Recognition of a Desulfovibrio helix-turn-helix protein by a minibinder

A phenylalanine on a loop marked the middle of the binding site on this helix-turn-helix domain-containing protein from Desulfovibrio. Helices bearing leucines and charged residues lay on either side of it. All structures and outcomes described here were model-based predictions, untested by experiment.

Target: MEIAFPEAYARILEATGCDGQADLAQELGIPQALISDSRRRGEIRAEILLALLEQFAFAPHWICTGEGQRHFNALDQLQKINGYLKEKLENARSRFVSTQAHEGGSNE

Starting binder, 66 residues: MSEEELEKLEKRLQNPAELHAFIYNILEEMTGSEKVADKIVNILMKVLKKPKKMERFIKGVVEILR

A model of the two together, with the target as the first chain:
Amino acid sequence: MEIAFPEAYARILEATGCDGQADLAQELGIPQALISDSRRRGEIRAEILLALLEQFAFAPHWICTGEGQRHFNALDQLQKINGYLKEKLENARSRFVSTQAHEGGSNE
Amino acid sequence: MSEEELEKLEKRLQNPAELHAFIYNILEEMTGSEKVADKIVNILMKVLKKPKKMERFIKGVVEILR
């Protein structure tokens, strides 16, 4: 996952309606030091992502990348879980069937 | 999985603690983060308190594993 921190920070301020670091810390109810540390490291701390998710329903992936849905949607997330399971099983079943099946091609 | 195993799984997932653990493990795989997975599963469990949504999700899982 590519994170361009200046863009992500700007995205956070715009989406929350905050004017800066102190305002954001107050709005999220987190220590300003967490935001300062993230800015110094160029990395978004999980604590910031989780506060944004919990209070504004912003999707962590969108915060970090600007891609995908801006708001976390629980039903959509449940569908993504099902899709993940389906993709994993189809890959495993395809490899397993191909390995076990020594019968000659398909009959049309 | 056998039909017997699928029926046992379907019954197990009716238990909120079992459903929570099931979803958590998948989310941890998907996200690579225990902290993010923990928070998201807790949000999803609030939605899944509604019986129709819980049943729909569980049936979807069972059909995928069938």

Each mutant was made from, and compared with, the best binder to that point, called the parent.

(1) Phenylalanine in place of Leu27 gave a severely impaired binder, as modelled. The leucine had rested against the target's Ile81, and the mutant had no reliable bound pose. The aromatic ring was probably too bulky for that space.

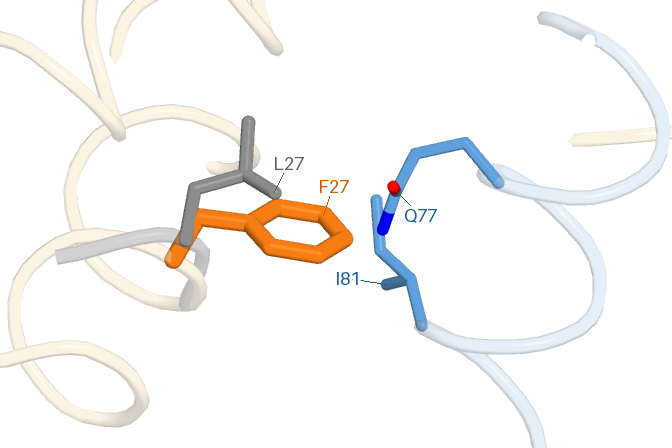
Phenylalanine in place of Leu27, overlaid on the parent's pose near Gln77 and Ile81, with the old side chain gray, the new one orange and target residues blue. These views use one predicted model apiece and draw its polar contacts as dashes; a bond that most other predictions lack is treated as absent in the text.

(2) Leucine in place of Ile23 greatly compromised predicted affinity. The isoleucine had only grazed the target's Ile81, so its contacts hardly explained why the pose became uncertain. It may have supported the binder's own fold.

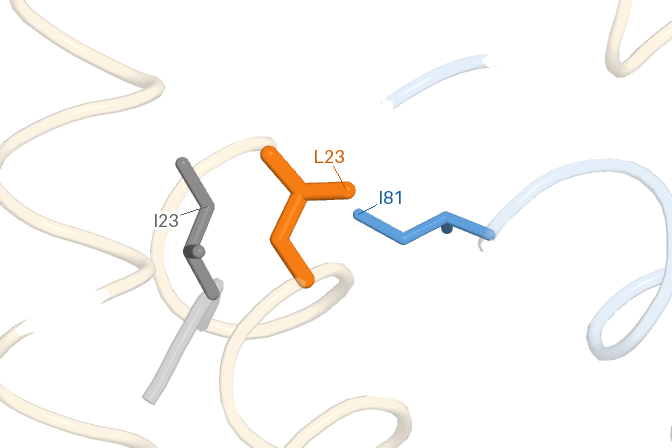
Leucine in place of Ile23, beside the target's Ile81.

(3) With tryptophan in place of Met30, predicted binding went down. Methionine had lain against the target's Lys80, Ile81 and Tyr84, and the mutant could not be placed with confidence. A flexible chain presumably followed this surface better than a rigid double ring.

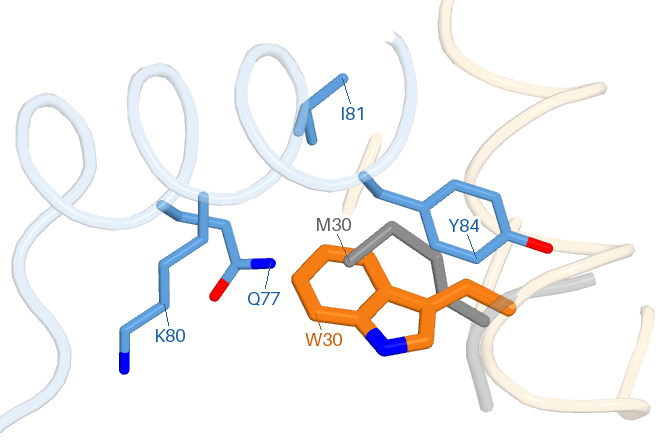
Tryptophan in place of Met30, with the target's Gln77, Lys80, Ile81 and Tyr84.

(4) Glutamine in place of Leu44 was judged, by computation, a far poorer binder. Leucine had nestled among the target's Ala74, Gln77 and Leu78, and no dependable pose remained. Burying a polar amide there was probably costly.

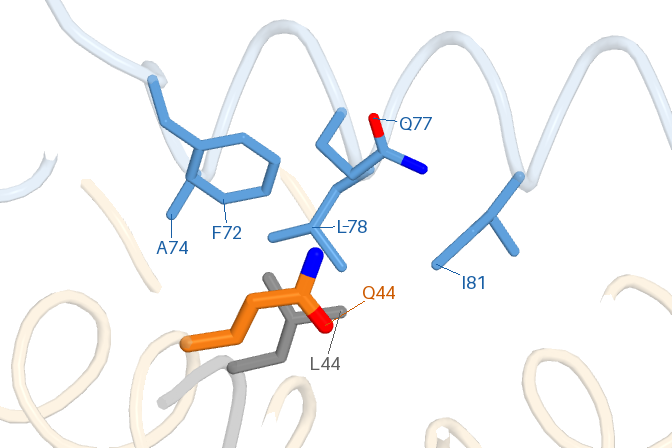
Glutamine in place of Leu44, with the target's Phe72, Ala74, Gln77, Leu78 and Ile81.

(5) Isoleucine in place of Leu44 reduced expected affinity, though less than glutamine had. The fit against the target's Ala74, Gln77 and Leu78 again became uncertain. Since isoleucine is equally nonpolar but branches nearer the backbone, shape appeared to matter too.

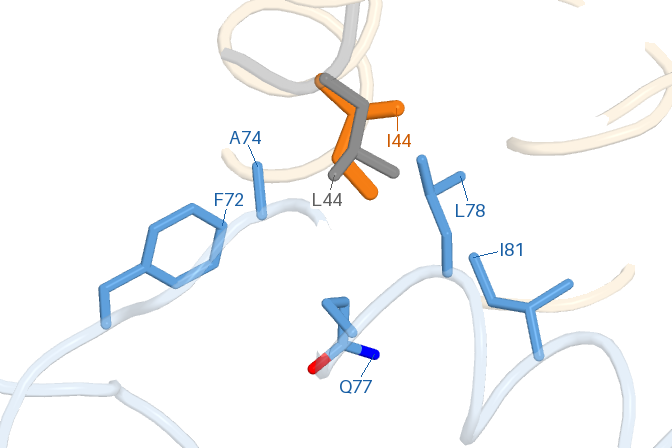
Isoleucine in place of Leu44, among the target's Phe72, Ala74, Gln77, Leu78 and Ile81.

(6) With methionine in place of Val36 and leucine in place of Ile64, modelled binding fell sharply. Val36 had just brushed the target's Leu50, while Ile64 had met its Asn82, Leu85 and Lys86. No convincing pose emerged, and neither change could be blamed individually.

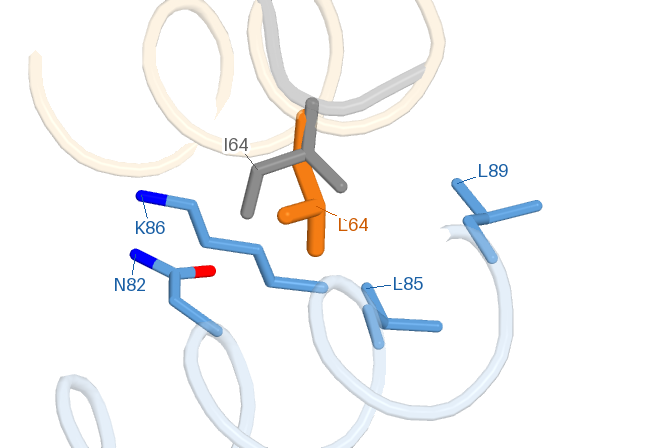
Leucine in place of Ile64, overlaid on the parent's pose near the target's Asn82, Leu85, Lys86 and Leu89.

(7) Lysine in place of Ile64 yielded an equivalent binder in the prediction, and the parent was retained. Lysine still touched the target's Asn82 and Lys86, but left Leu85 and brought like charge close to Lys86. A new contact between the binder's Leu27 and the target's Gln77 may have compensated.

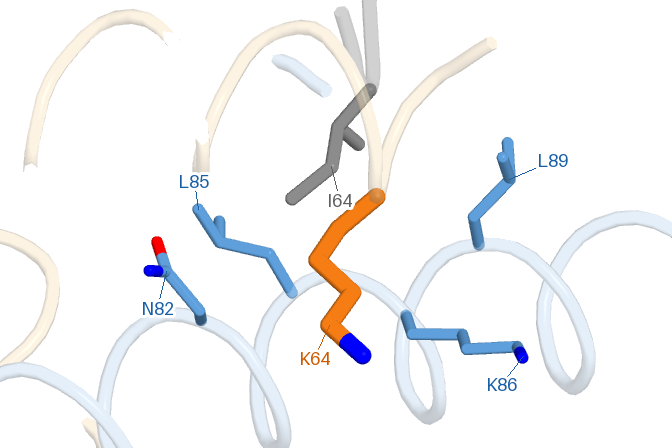
Lysine in place of Ile64, with the target's Asn82, Leu85, Lys86 and Leu89.

(8) Tyrosine in place of Lys35 cost much of the predicted affinity. Lysine had touched the target's Ala46 and formed a salt bridge with its Glu47, whereas the mutant lacked a well-defined pose. A neutral ring could not supply that charge pairing and may also have crowded the site.

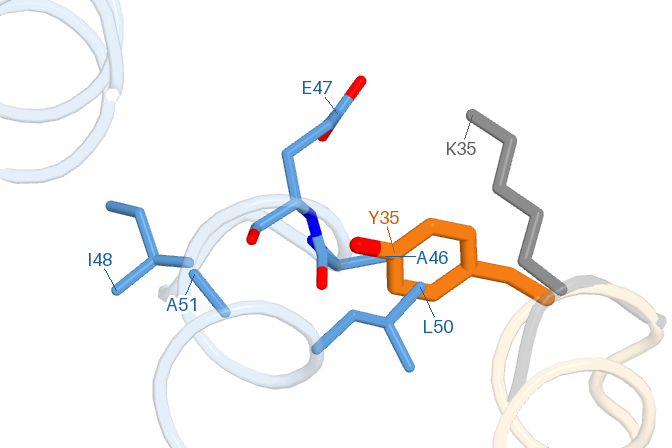
Tyrosine in place of Lys35, overlaid on the parent's pose near the target's Ala46, Glu47 and Leu50.

(9) With arginine in place of Leu44, computed binding dropped steeply. No trustworthy pose replaced leucine's fit against the target's Ala74, Gln77 and Leu78. A long, charged side chain seemed as unsuited to this mostly nonpolar patch as the amide.

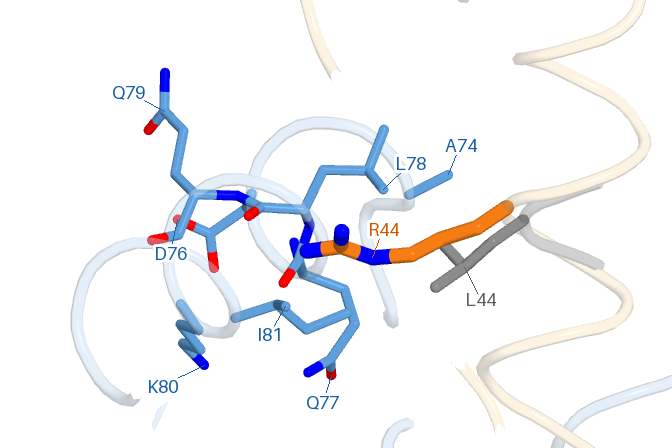
Arginine in place of Leu44, overlaid on the parent's pose near the target's Ala74, Gln77, Leu78 and Ile81.

(10) Asparagine in place of Lys39, with phenylalanine in place of Leu65, made a much weaker predicted binder. Lys39 had lain against the target's Leu50 and paired with its Glu54, and Leu65 had touched its Leu89. The pose became uncertain, through lost charge, added bulk or both.

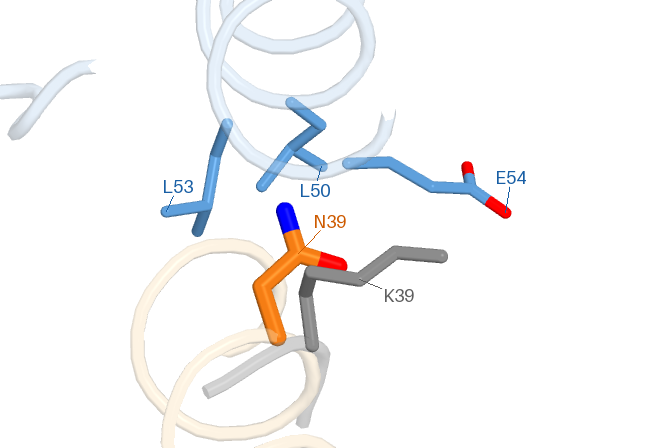
Asparagine in place of Lys39, overlaid on the parent's pose near the target's Leu50, Leu53 and Glu54.

(11) Methionine in place of Ile43 boosted predicted affinity, and this mutant became the parent. Isoleucine had touched only the target's Phe72; methionine kept that contact and reached Leu53 as well. The binder's Lys35 and Val36 also settled against the target's Leu50. The longer, unbranched chain apparently filled unused nonpolar space.

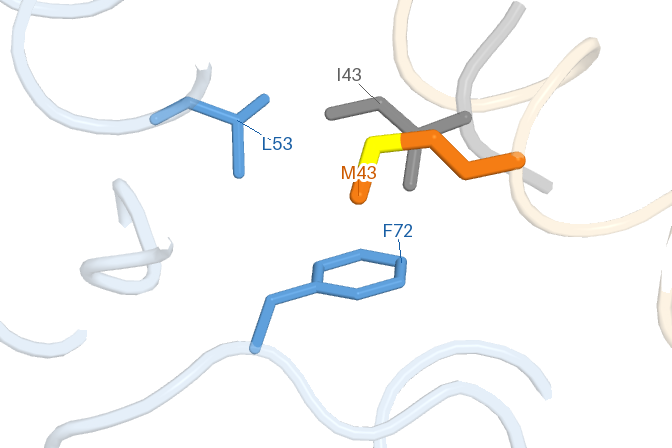
Methionine in place of Ile43, with the target's Leu53 and Phe72.

(12) With arginine in place of Lys35 and histidine in place of Val61, expected binding went far down. Arginine exchanged lysine's contact with the target's Leu50 for Ala46 and a salt bridge to Glu47, but approached the like-charged Arg45. Histidine touched the target's Leu85, as valine had, and the binder's Met30 lost the target's Lys80. This mutant alone could not apportion the loss.

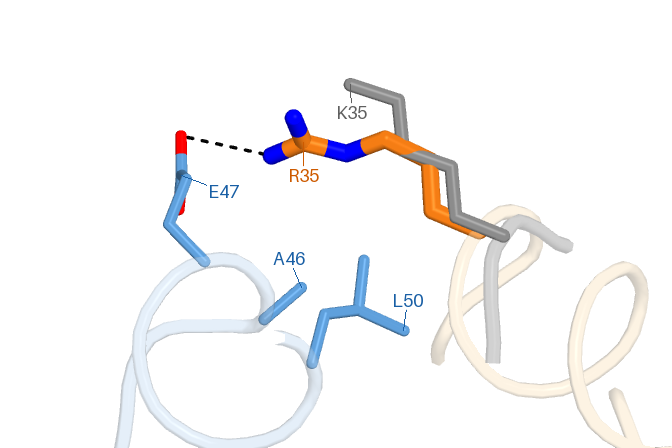
Arginine in place of Lys35, with the target's Ala46, Glu47 and Leu50.

(13) Histidine in place of Val61, by itself, produced a heavily impaired binder in the model. Valine had sat against the target's Leu85, where a larger, polar ring probably fitted badly, and no secure pose was found. This change could therefore have accounted for the preceding loss.

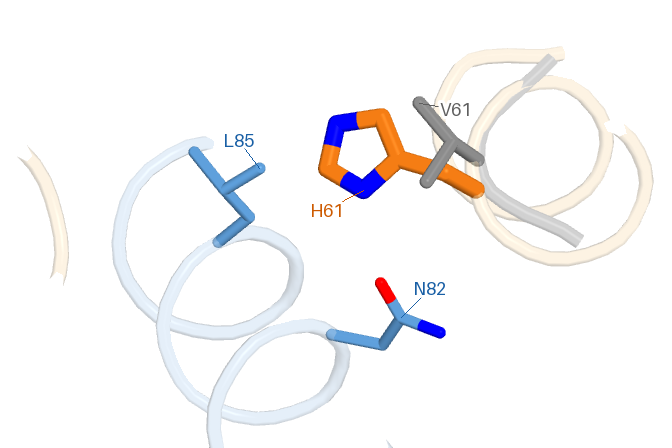
Histidine in place of Val61, with the target's Asn82 and Leu85.

(14) Aspartate in place of Lys50, with valine in place of Ile64, raised predicted affinity, and both passed into the new parent. Neither residue at binder position 50, in a loop, touched the target steadily. Valine kept the target's Leu85 and Lys86 but released Asn82, which the binder's Phe57 regained. Closer packing or reduced positive charge may have helped, but the two changes were not separated.

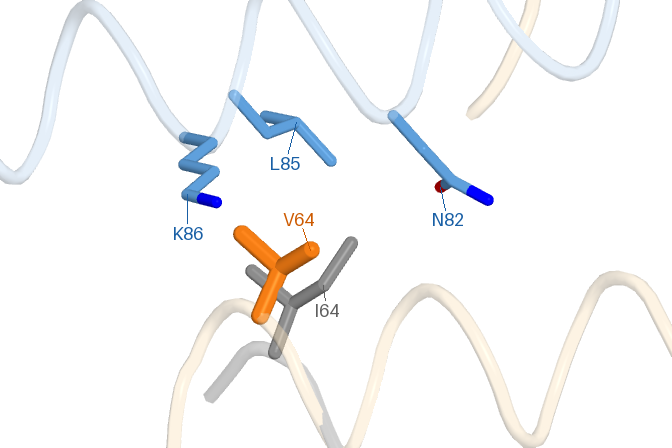
Valine in place of Ile64, with the target's Asn82, Leu85 and Lys86.

(15) With histidine in place of Val61 in this new parent, modelled binding again declined steeply. Histidine maintained valine's contact with the target's Leu85, but the binder's Ile26 lost its own. The ring seemed to disturb neighboring packing around that leucine.

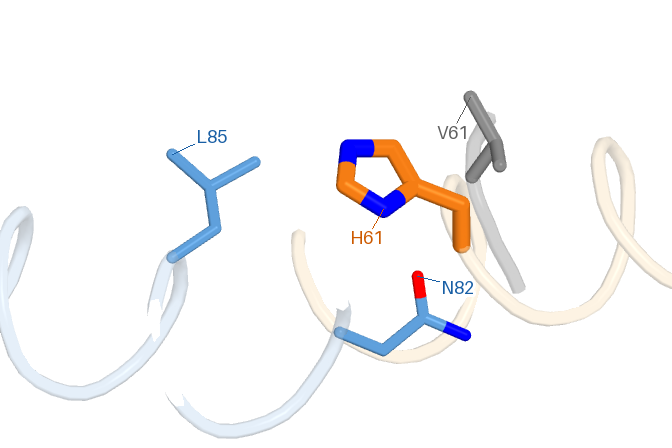
Histidine in place of Val61, beside the target's Asn82 and Leu85.

(16) Methionine in place of Lys39 gave a markedly inferior binder by prediction. Lysine had lain along the target's Leu50 and Glu54; methionine left Glu54 for Leu49, Leu50 and Leu53, while the binder's Val36 lost the target's Ala46. Extra nonpolar contact apparently could not replace a positive charge near the glutamate.

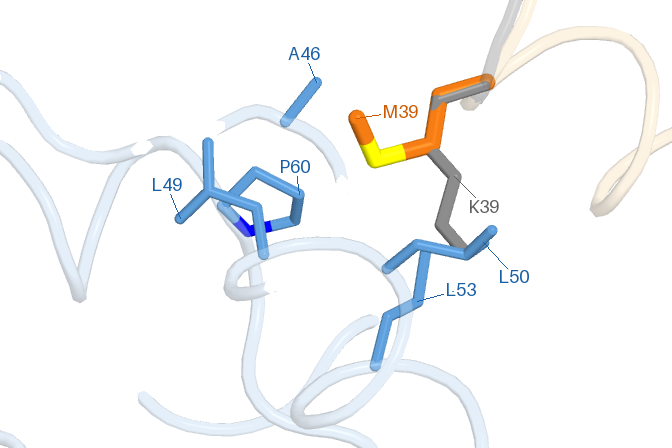
Methionine in place of Lys39, with the parent overlaid on the mutant's pose near the target's Leu49, Leu50 and Leu53.

(17) Arginine in place of Lys35, alone, enhanced predicted affinity and was kept. The parent's lysine had touched only the target's Leu50. Arginine preserved that contact and added a salt bridge to Glu47, probably through its longer reach and broad charged tip. This further implicated histidine in the twelfth mutant's loss, although the parents differed.

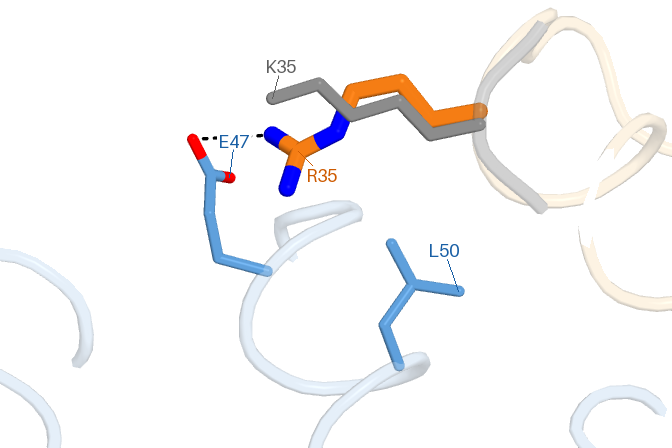
Arginine in place of Lys35, with the target's Glu47 and Leu50.

That mutant was the best overall, carrying Arg35, Met43, Asp50 and Val64. It had a confidently modelled interface and was predicted to bind far better than the starting design.

Final binder: MSEEELEKLEKRLQNPAELHAFIYNILEEMTGSERVADKIVNMLMKVLKDPKKMERFIKGVVEVLR

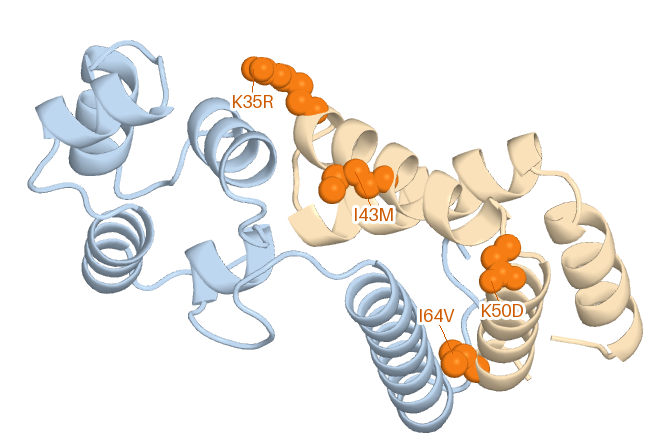
The final complex, with the target pale blue, the binder pale orange and the changed side chains as orange spheres.

The predictions favored a closely fitted nonpolar core edged by complementary charges. The target's Leu78, Ile81 and Leu85 were covered by the binder's Phe22, Ile26, Leu27, Met30, Leu44, Leu48, Phe57, Val61 and Val64. Within that core, the models preferred leucine at 27 and 44, methionine at 30 and valine at 61, while 64 was more tolerant. Binder position 43 did better with a long, flexible side chain spanning the target's Leu53 and Phe72.

At the edge, the predictions favored arginine at binder position 35, facing the target's Glu47, and lysine at 39, facing its Glu54. The binder's Glu29 paired with the target's Lys88 and hydrogen-bonded to its Tyr84, though it was never varied. The changes to avoid, by these predictions, were rings at binder positions 27, 30 and 61, polar side chains at 44, loss of positive charge at 35 or 39, and even swaps between leucine and isoleucine at 23 or 44.